# Mutating an antibody Fv against a bacterial HMA domain-containing protein

The target is a bacterial HMA domain-containing protein: MTTSSTTFSVSGMSCAHCVSAVTRAVQQVDAGANVQVDLDKQTVAVTSGASTDAVKAAIEQAGYPVKSSG

The starting Fv, numbered sequentially along each chain: VH: QVQLVQSGAEVRKPGASVTVSCKTSGYSDADIYIVWVRQAPGQGLEWMGVISLNYDFTYFAQKFKGRVTLTRDTSTSTVFMELSSLRSDDTAIYYCARDEIYLGPDEIYSGIHFWGQGTLVTVSS VL: DIVMTQSPLSLPVTPGEAASISCRSSQSLLDSHGNIFFDWYLQKPGQSPQLLIYLVSNRYTGVPHRFSGSGSGTEFTLKISRVEAEDVGVYYCMQSGHGFTFGQGTKVEIK

Predicted complex (target, then binder):
Amino acid sequence: MTTSSTTFSVSGMSCAHCVSAVTRAVQQVDAGANVQVDLDKQTVAVTSGASTDAVKAAIEQAGYPVKSSG
Amino acid sequence: QVQLVQSGAEVRKPGASVTVSCKTSGYSDADIYIVWVRQAPGQGLEWMGVISLNYDFTYFAQKFKGRVTLTRDTSTSTVFMELSSLRSDDTAIYYCARDEIYLGPDEIYSGIHFWGQGTLVTVSS
Amino acid sequence: DIVMTQSPLSLPVTPGEAASISCRSSQSLLDSHGNIFFDWYLQKPGQSPQLLIYLVSNRYTGVPHRFSGSGSGTEFTLKISRVEAEDVGVYYCMQSGHGFTFGQGTKVEIK
């Protein structure tokens, strides 16, 4: 079991309902994922055993384009 | 069935800090966000910040960034609002309120469904 | 920041009369998923606020059908078809799509 932490720079997050949407989308990929949303920085920090690509896809499918990750 | 119970009234001097607690009870299928709103005497409603009970998330109105701290104790479903560096114009009734957000495939609902009864904080010399 | 502007700020009414309250936002509240997180609240004298209408036009549980909400984009309206004595208080619009912002309030009172 290997977990990694990735911070995704996204666009279009402005409110609490965005936090709910993004967090649920990531947790559908990895139910144990730790998700921290920062609306000021427009970032989603994810600690997960799922691949970065799978997490990125989940965030984008929730409607939040990913600009970069690190 | 949902309730928000706030701590009692507080009196402080300028420069001090105050903490107001808000315990919520009652089941919901929705995501729960505790929103802090204040109302100065004779004035309207002013949002201060929000904290999630489901996620690691807080967000603050620009006016209050740096002065407001929101924390939670998940074991007791209690949220704490601390306002620091108090001034006389911080005299207000402080409300905690429960914003519920459900984003289902067939149904969406939102809104601040439940409000605490308010906590008067008086700041005077 | 979004500014929410209500009109009128004071609304004296006769019981049985219709009432209408407007709220304008400084920018469109329509999000990319087609949702508008816009609500109406009533604060009766001496009470905490209470939810009336969410997502522009949905009545919250227990809210009488004489209350209706409408609007889109930047312009929103609350209508009370026949005002009753229990409807007095201050009405606030609120958006929650970009932080939380309340309008200034509209005081409805019996004349």
């Amino acid at each position: 079991m290997t977990t990694s932490s990735t911070t995704f720079s996204v666009s279009g997050m402005s409110c609490a309902h965005c936090v709910s949407a993004v967090t649920r989308a990531v947790q559908q990929v990895d139910a144990g994922a730790n998700v921290q949303v920062d609306l000021d920085k427009q970032t989603v920090a994810v600690t997960s055993g799922a691949s970065t690509d799978a997490v990125k896809a989940a965030i984008e499918q929730a409607g939040y384009p990913v600009k970069s990750s690190g | 069935q949902v309730q928000l119970v706030q701590s009692g009234a507080e009196v402080r001097k300028p420069g001090a800090s105050v903490t107001v607690s808000c315990k919520t009870s009652g089941y919901s299928d929705a995501d729960i966000y505790i929103v802090w709103v204040r109302q100065a005497p004779g004035q309207g409603l002013e949002w201060m910040g929000v904290i999630s009970l489901n996620y690691d998330f807080t967000y603050f109105a620009q006016k209050f960034k740096g002065r407001v701290t929101l924390t939670r104790d998940t074991s007791t479903s209690t949220v704490f609002m601390e306002l620091s560096s108090l001034r006389s114009d911080d005299t207000a009734i402080y409300y905690c309120a429960r914003d519920e957000i459900y984003l289902g495939p067939d149904e969406i609902y939102s809104g601040i469904h439940f409000w605490g009864q308010g906590t008067l904080v008086t700041v005077s010399s | 920041d979004i500014v929410m502007t209500q009109s009128p700020l004071s609304l004296p009414v006769t019981p049985g009369e219709a009432a209408s309250i407007s709220c304008r936002s400084s920018q469109s509240l329509l999000d990319s998923h087609g949702n508008i997180f816009f609500d109406w609240y009533l604060q009766k004298p001496g009470q905490s606020p209470q939810l009336l209408i969410y997502l522009v036009s949905n009545r919250y549980t227990g809210v009488p059908h004489r209350f209706s909400g409408s609007g889109s984009g930047t312009e929103f309206t609350l209508k009370i078809s026949r005002v009753e004595a229990e409807d007095v208080g201050v009405y606030y619009c609120m958006q929650s799509g970009h932080g939380f912002t309340f309008g200034q309030g509209t005081k409805v009172e019996i004349k």

All structures and binding changes described here are computational predictions, and none has been confirmed by measurement.

## Heavy-chain valine in place of both Phe57 and Leu103; light-chain tyrosine in place of His98

Should I worry that these mutations might damage binding?

Result: Yes, binding is predicted to worsen. In CDR-H2, heavy-chain Phe57 lies against target Val19 and Leu39, whereas valine reaches only Val19. Heavy-chain Val103 loses leucine's contact with target Ala21, and light-chain Tyr98 only grazes target Ser14, where histidine packs. Reduced packing is a plausible cause. The starting design remains the template, the best design so far.

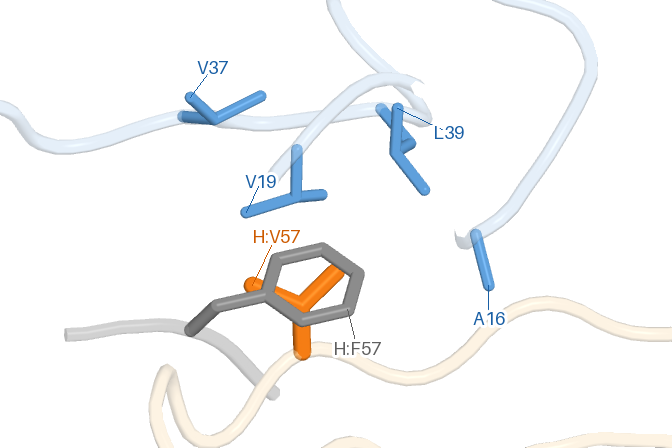
Valine (new, orange) in place of heavy-chain Phe57 (old, gray), with target Val19, Val37 and Leu39 (blue). Each close-up shows one of several predicted models, with close polar atoms joined by dashes; the discussion ignores those that don't recur across predictions.

## Heavy-chain leucine in place of Tyr33 and valine in place of Tyr59

Will this variant hold the target less tightly?

Result: Yes, less tightly, according to the prediction. In CDR-H1, Tyr33 rests on target Ala16 and hydrogen-bonds to Ser20 and to the backbone of both helix residues. Leucine has no hydroxyl for such bonds and merely skims the helix. Heavy-chain Val59 keeps target Leu39 but trades Asp40 for Ala16. Neither mutation is kept.

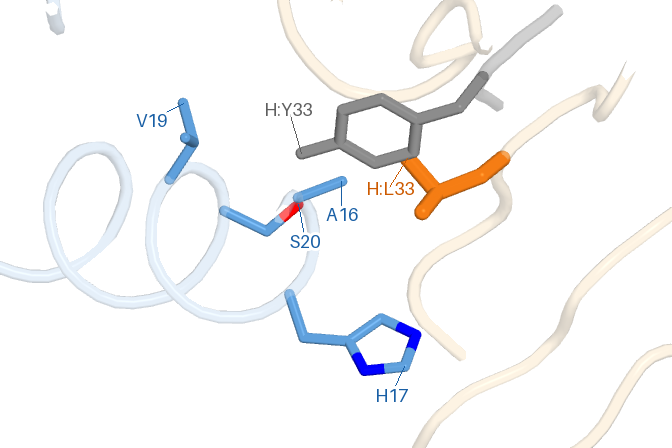
Leucine in place of heavy-chain Tyr33, with target Ala16, His17, Val19 and Ser20.

## Heavy-chain alanine in place of Tyr33 and leucine in place of Tyr55

Is binding increased, decreased or unchanged?

Result: Predicted binding is decreased. Leu55 covers target Ser20 and Thr23 as tyrosine does, but Ala33 makes no lasting contact. The loss of Tyr33's ring and hydrogen bonds is therefore the likelier cause. The template stands.

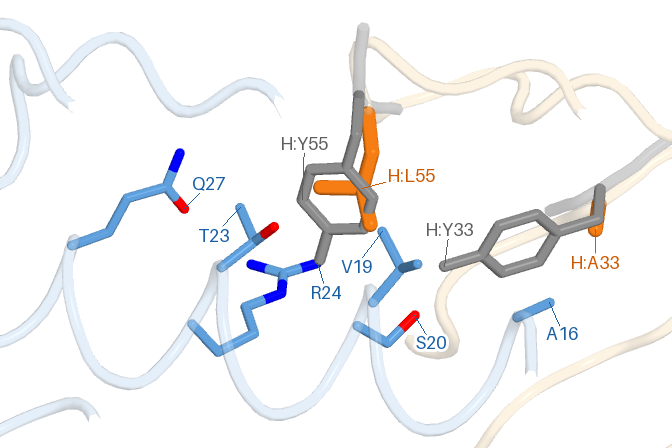
Heavy-chain alanine in place of Tyr33 and leucine in place of Tyr55, with target Ala16, Ser20 and Thr23.

## Heavy-chain isoleucine in place of Tyr55 and proline in place of Asp56; light-chain leucine in place of Ser32 and lysine in place of Arg59

Do these mutations reduce affinity for the target?

Result: No, they raise the predicted affinity. Heavy-chain Ile55 keeps target Thr23 and exchanges Ser20 for Val19, a natural partner for a nonpolar side chain. Heavy-chain Pro56 stays against target Gln36 and may stiffen CDR-H2. Light-chain Leu32 newly brushes target Gly63, while light-chain position 59 has no stable contact either way. The contacts point toward the heavy-chain pair without isolating it. All four mutations enter the template.

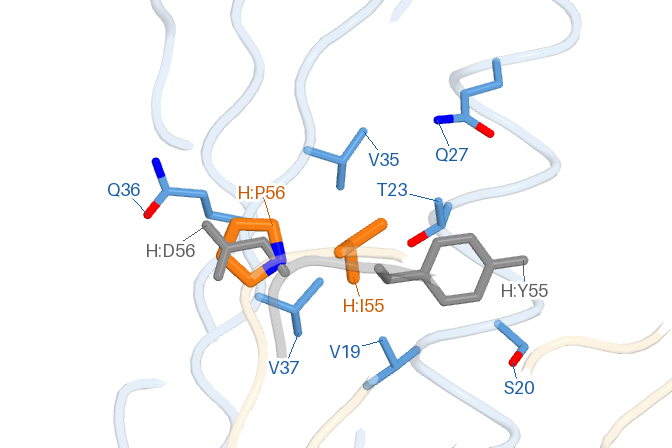
Heavy-chain isoleucine in place of Tyr55 and proline in place of Asp56, with target Val19, Thr23 and Gln36.

## Light-chain phenylalanine in place of His33, arginine in place of Gly34 and proline in place of Ser57

I'm worried this variant might wreck binding. Should I be?

Result: No, it is expected to enhance binding. In CDR-L1, His33's hydrogen bond to the backbone of target Ala62 gives way to a phenyl ring lying against target Ala21 and Tyr64, perhaps burying more nonpolar surface. The other two positions make no persistent contact before or after. Elsewhere, heavy-chain Tyr59 gains a hydrogen bond to target Asp40. All three mutations are carried forward.

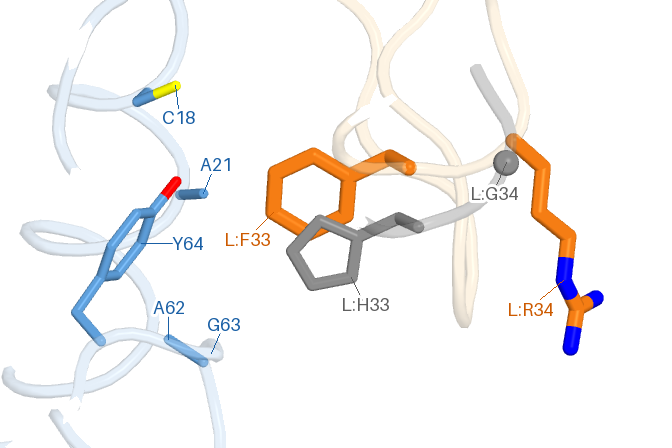
Light-chain phenylalanine in place of His33 and arginine in place of Gly34, with target Ala21, Ala62 and Tyr64.

## Light-chain asparagine in place of Tyr60 and tyrosine in place of Phe100

Will the target be bound less tightly afterward?

Result: No, more tightly in the model. The local contacts do not explain this: position 60 engages nothing steadily, and Tyr100 only grazes target Ala16, whereas phenylalanine packs against His17. The benefit may be indirect. Heavy-chain Pro56 gains a backbone hydrogen bond with target Val37, heavy-chain Tyr33 reaches target Val19, and heavy-chain Ile55 trades target Ser20 and Thr23 for Val35. This variant becomes the template.

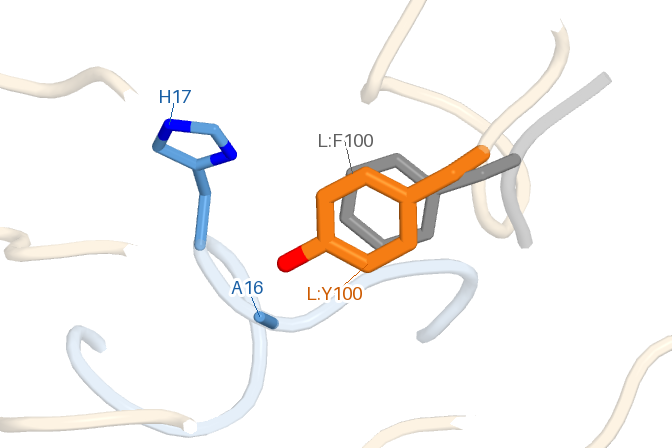
Tyrosine in place of light-chain Phe100, with target Ala16 and His17.

## Heavy-chain phenylalanine in place of Tyr59 and isoleucine in place of Leu103; light-chain arginine in place of Ser96

Does binding increase, decrease or stay the same?

Result: Computed binding decreases sharply. All three positions keep their target partners, so their contacts offer little explanation. Heavy-chain Ile55, however, loses target Val19 and Val35. A bulky, charged arginine beside target Cys15 and His17 might disturb the overall fit. The template is unchanged.

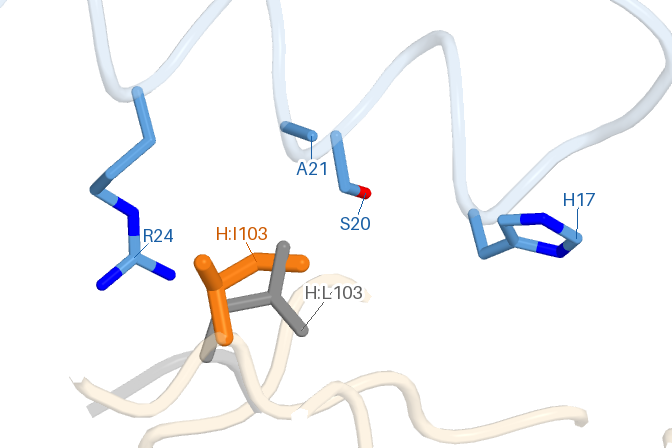
Isoleucine in place of heavy-chain Leu103, with target Ser20, Ala21 and Arg24.

## Heavy-chain isoleucine in place of Tyr33, asparagine in place of Pro56 and glutamine in place of Ile101; light-chain histidine in place of Leu55

Does this combination lower affinity?

Result: Yes, predicted affinity falls greatly. Heavy-chain Ile33 touches target Ala16 but lacks tyrosine's hydrogen bonds. Heavy-chain Asn56 bonds to target Gln36 while losing the backbone link to Val37. Heavy-chain Gln101 bonds to target His17 but leaves Ala16, and light-chain position 55 loses its faint contact with target His17. The new polar contacts apparently cannot repay the losses, and the variant is dropped.

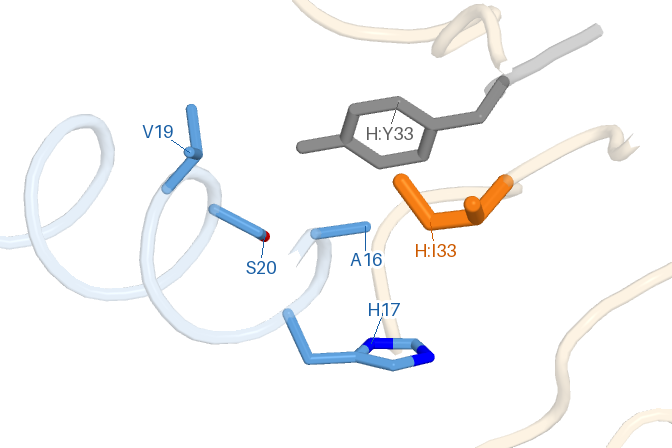
Isoleucine in place of heavy-chain Tyr33, with target Ala16, Val19 and Ser20.

## Heavy-chain lysine in place of Ile55 and aspartate in place of both Pro56 and Glu100; light-chain phenylalanine in place of Leu30

Is there reason to worry about binding here?

Result: Yes, it is predicted to become much weaker. Heavy-chain Lys55 meets target Thr23 instead of Val19 and Val35, and heavy-chain Asp56 swaps the backbone bond with target Val37 for a hydrogen bond to Gln36. The other two positions have no stable contacts in either design. Charge probably suits this valine-rich patch poorly. The template is retained.

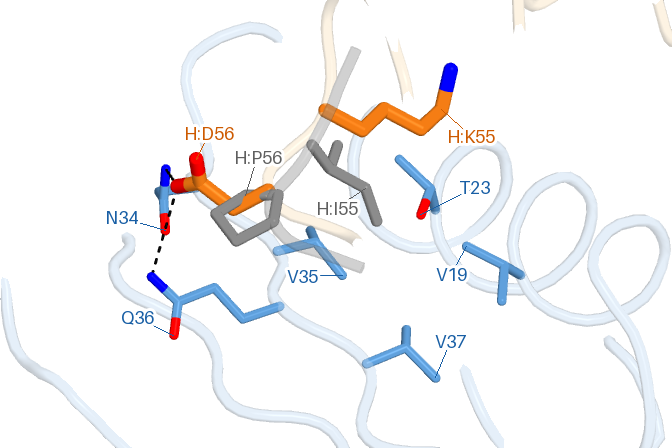
Heavy-chain lysine in place of Ile55 and aspartate in place of Pro56, with target Val19, Thr23, Val35 and Gln36.

## Heavy-chain asparagine in place of Asp31 and methionine in place of Phe57; light-chain glutamate in place of Phe37

Will the antibody grip the target less tightly?

Result: Yes, far less tightly, as modelled. Neutral heavy-chain Asn31 loses aspartate's salt bridge with target Arg24 and its hydrogen bond to Ser20. Heavy-chain Met57 keeps target Val19 and gains Ala16 but lets go of Val37 and Leu39. Light-chain Glu37 adds a hydrogen bond to target His17, seemingly too little compensation. Nothing is carried forward.

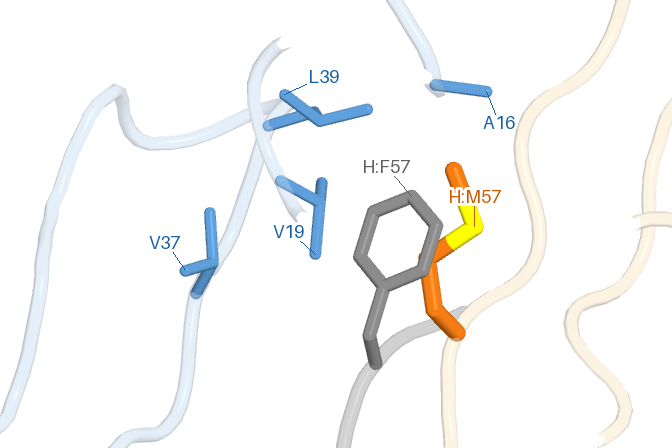
Methionine in place of heavy-chain Phe57, with target Ala16, Val19, Val37 and Leu39.

## Heavy-chain threonine in place of Leu103; light-chain asparagine in place of Gly99

Would you class binding as increased, decreased or unchanged?

Result: Decreased, by prediction. In CDR-H3, Leu103 spans target Ser20 and Ala21, while the shorter threonine reaches only Ala21. Light-chain Asn99 preserves the backbone hydrogen bond with target Ser14. Heavy-chain Ile55 also slips off target Val19 and Val35, so poorer packing may be responsible. The template stays.

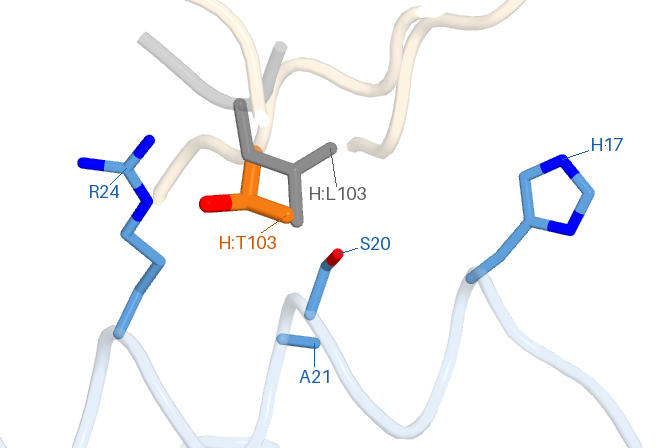
Threonine in place of heavy-chain Leu103, with target Ser20 and Ala21.

## Heavy-chain valine in place of Phe57 and threonine in place of Ser110

Does this pair reduce affinity?

Result: Yes, it greatly reduces predicted affinity. In the template, Phe57 covers target Val19, Val37 and Leu39, and Ser110 hydrogen-bonds to target His17. The variant cannot be placed reliably on the target, so its contacts are unknown. Valine may be too short, or threonine's extra methyl may crowd the histidine, but both ideas are conjecture. Neither mutation is adopted.

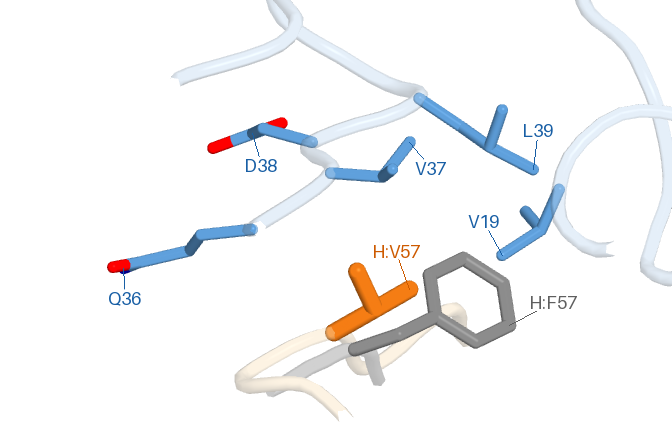
Valine in place of heavy-chain Phe57, overlaid on the template's pose, with target Val19, Val37 and Leu39.

## Heavy-chain leucine in place of Phe57; light-chain arginine in place of Phe37

Should I be concerned about replacing these two rings?

Result: Yes, binding is predicted to worsen severely. Heavy-chain Leu57 contacts target Ala16 and Val19 but misses Val37 and Leu39, suggesting that nonpolar character alone is insufficient. Light-chain Arg37 hydrogen-bonds to target His17 without the ring's packing. The backbone bond to target Val37 also disappears. The template holds.

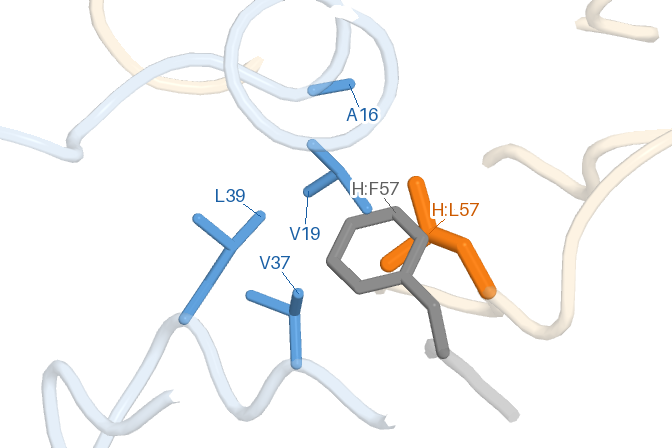
Leucine in place of heavy-chain Phe57, with target Ala16, Val19, Val37 and Leu39.

## Heavy-chain leucine in place of Phe57 and asparagine in place of Tyr59; light-chain glutamine in place of Phe37 and leucine in place of Ser96

Will these mutations loosen binding?

Result: Yes, the computed binding is much looser. Heavy-chain Leu57 keeps target Val19 and Leu39 this time but still misses Val37, and heavy-chain Asn59 loses target Asp40. Light-chain Leu96 settles against target His17, which light-chain Gln37 scarcely reaches. Removing three aromatic rings likely costs too much contact surface. The variant is set aside.

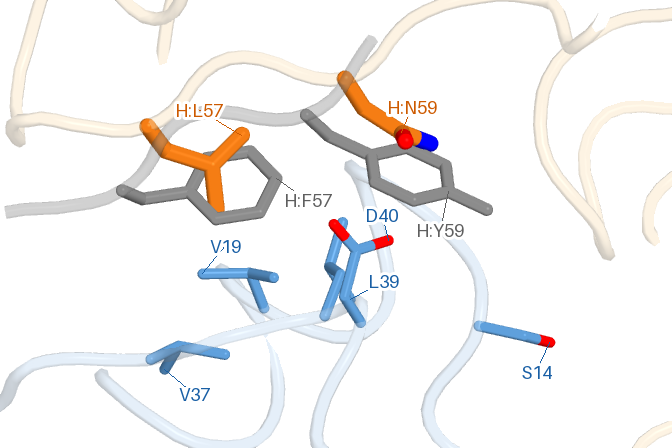
Heavy-chain leucine in place of Phe57 and asparagine in place of Tyr59, with target Val19, Val37, Leu39 and Asp40.

## Heavy-chain tyrosine in place of Asp29, phenylalanine in place of Tyr33 and valine in place of Ile55

Does binding go up, go down or hold steady?

Result: It is predicted to go down. Phe33 still lies against the target helix but, lacking a hydroxyl, loses the hydrogen bonds to its Ala16 and Ser20. The shorter Val55 only skims target Val19, Thr23 and Val35. These losses appear to outweigh Tyr29's new backbone hydrogen bond to target Arg24. The template is unchanged.

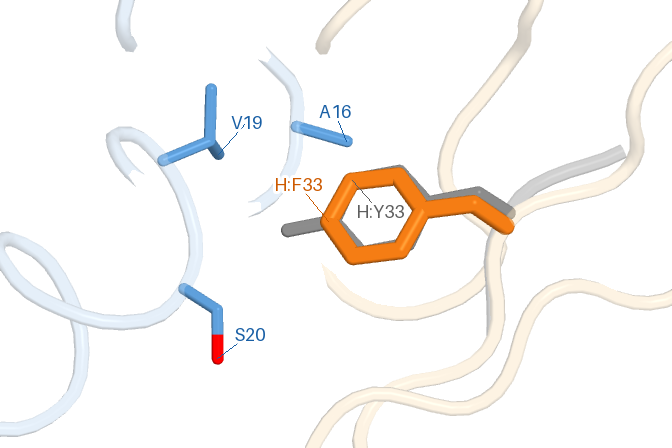
Phenylalanine in place of heavy-chain Tyr33, with target Ala16, Val19 and Ser20.

## Heavy-chain serine in place of Asp29 and leucine in place of Asp31; light-chain glycine in place of Phe37

Does this variant lose affinity?

Result: Yes, the predicted loss is large. Heavy-chain Leu31 lies along target Ser20, Thr23 and Arg24 but cannot supply aspartate's hydrogen bond or salt bridge. Light-chain Gly37, without a side chain, hardly meets target His17. Either loss could matter more than heavy-chain Ser29's new backbone bond to target Arg24. These mutations are discarded.

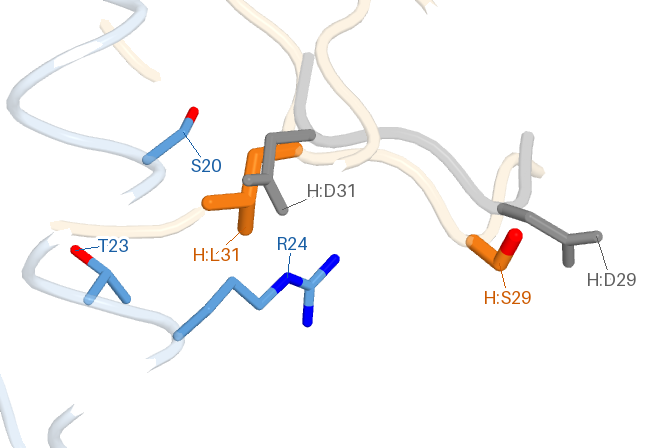
Heavy-chain serine in place of Asp29 and leucine in place of Asp31, with target Ser20, Thr23 and Arg24.

## Which design comes out best?

The best is the template that gains light-chain Asn60 and Tyr100. It also carries heavy-chain Ile55 and Pro56 and light-chain Leu32, Phe33, Arg34, Pro57 and Lys59. It is predicted to bind far better than the starting design, and its interface is modelled with confidence.

Its sequence: VH: QVQLVQSGAEVRKPGASVTVSCKTSGYSDADIYIVWVRQAPGQGLEWMGVISLNIPFTYFAQKFKGRVTLTRDTSTSTVFMELSSLRSDDTAIYYCARDEIYLGPDEIYSGIHFWGQGTLVTVSS VL: DIVMTQSPLSLPVTPGEAASISCRSSQSLLDLFRNIFFDWYLQKPGQSPQLLIYLVPNKNTGVPHRFSGSGSGTEFTLKISRVEAEDVGVYYCMQSGHGYTFGQGTKVEIK

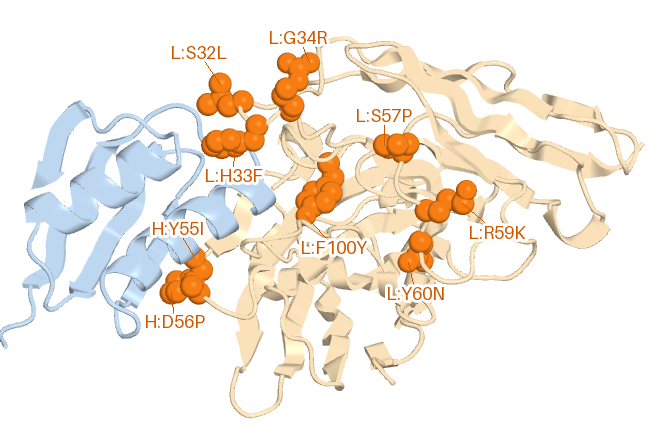
The final complex, with the target pale blue, the binder pale orange and side chains that differ from the start as orange spheres.

## What does this target want from a binder?

Every variant combines mutations, so preferences at single positions are inferences.

The predictions favor a largely nonpolar heavy-chain CDR-H2: Ile55 against target Val19 and Val35, Pro56 against Gln36 with a backbone bond to Val37, aromatic Phe57 across Val19, Val37 and Leu39, and Tyr59 over Leu39 and Asp40.

Along the target helix, they favor heavy-chain Tyr33, with both ring and hydroxyl, and acidic heavy-chain Asp31 facing target Ser20 and Arg24. Heavy-chain Ile101 and Leu103 add nonpolar packing, while light-chain Phe37 and the small, polar heavy-chain Ser110 meet target His17. The best design also retains heavy-chain Lys65's salt bridge with target Asp40 and the backbone bonds from light-chain Gly97 and Gly99 to target Ser14.

The predictions disfavor replacing heavy-chain Tyr33, heavy-chain Phe57 or light-chain Phe37, removing the charge of heavy-chain Asp31, and putting charged residues at heavy-chain positions 55 and 56 together. In these variants, an added hydrogen bond repeatedly fails to make up for lost aromatic packing.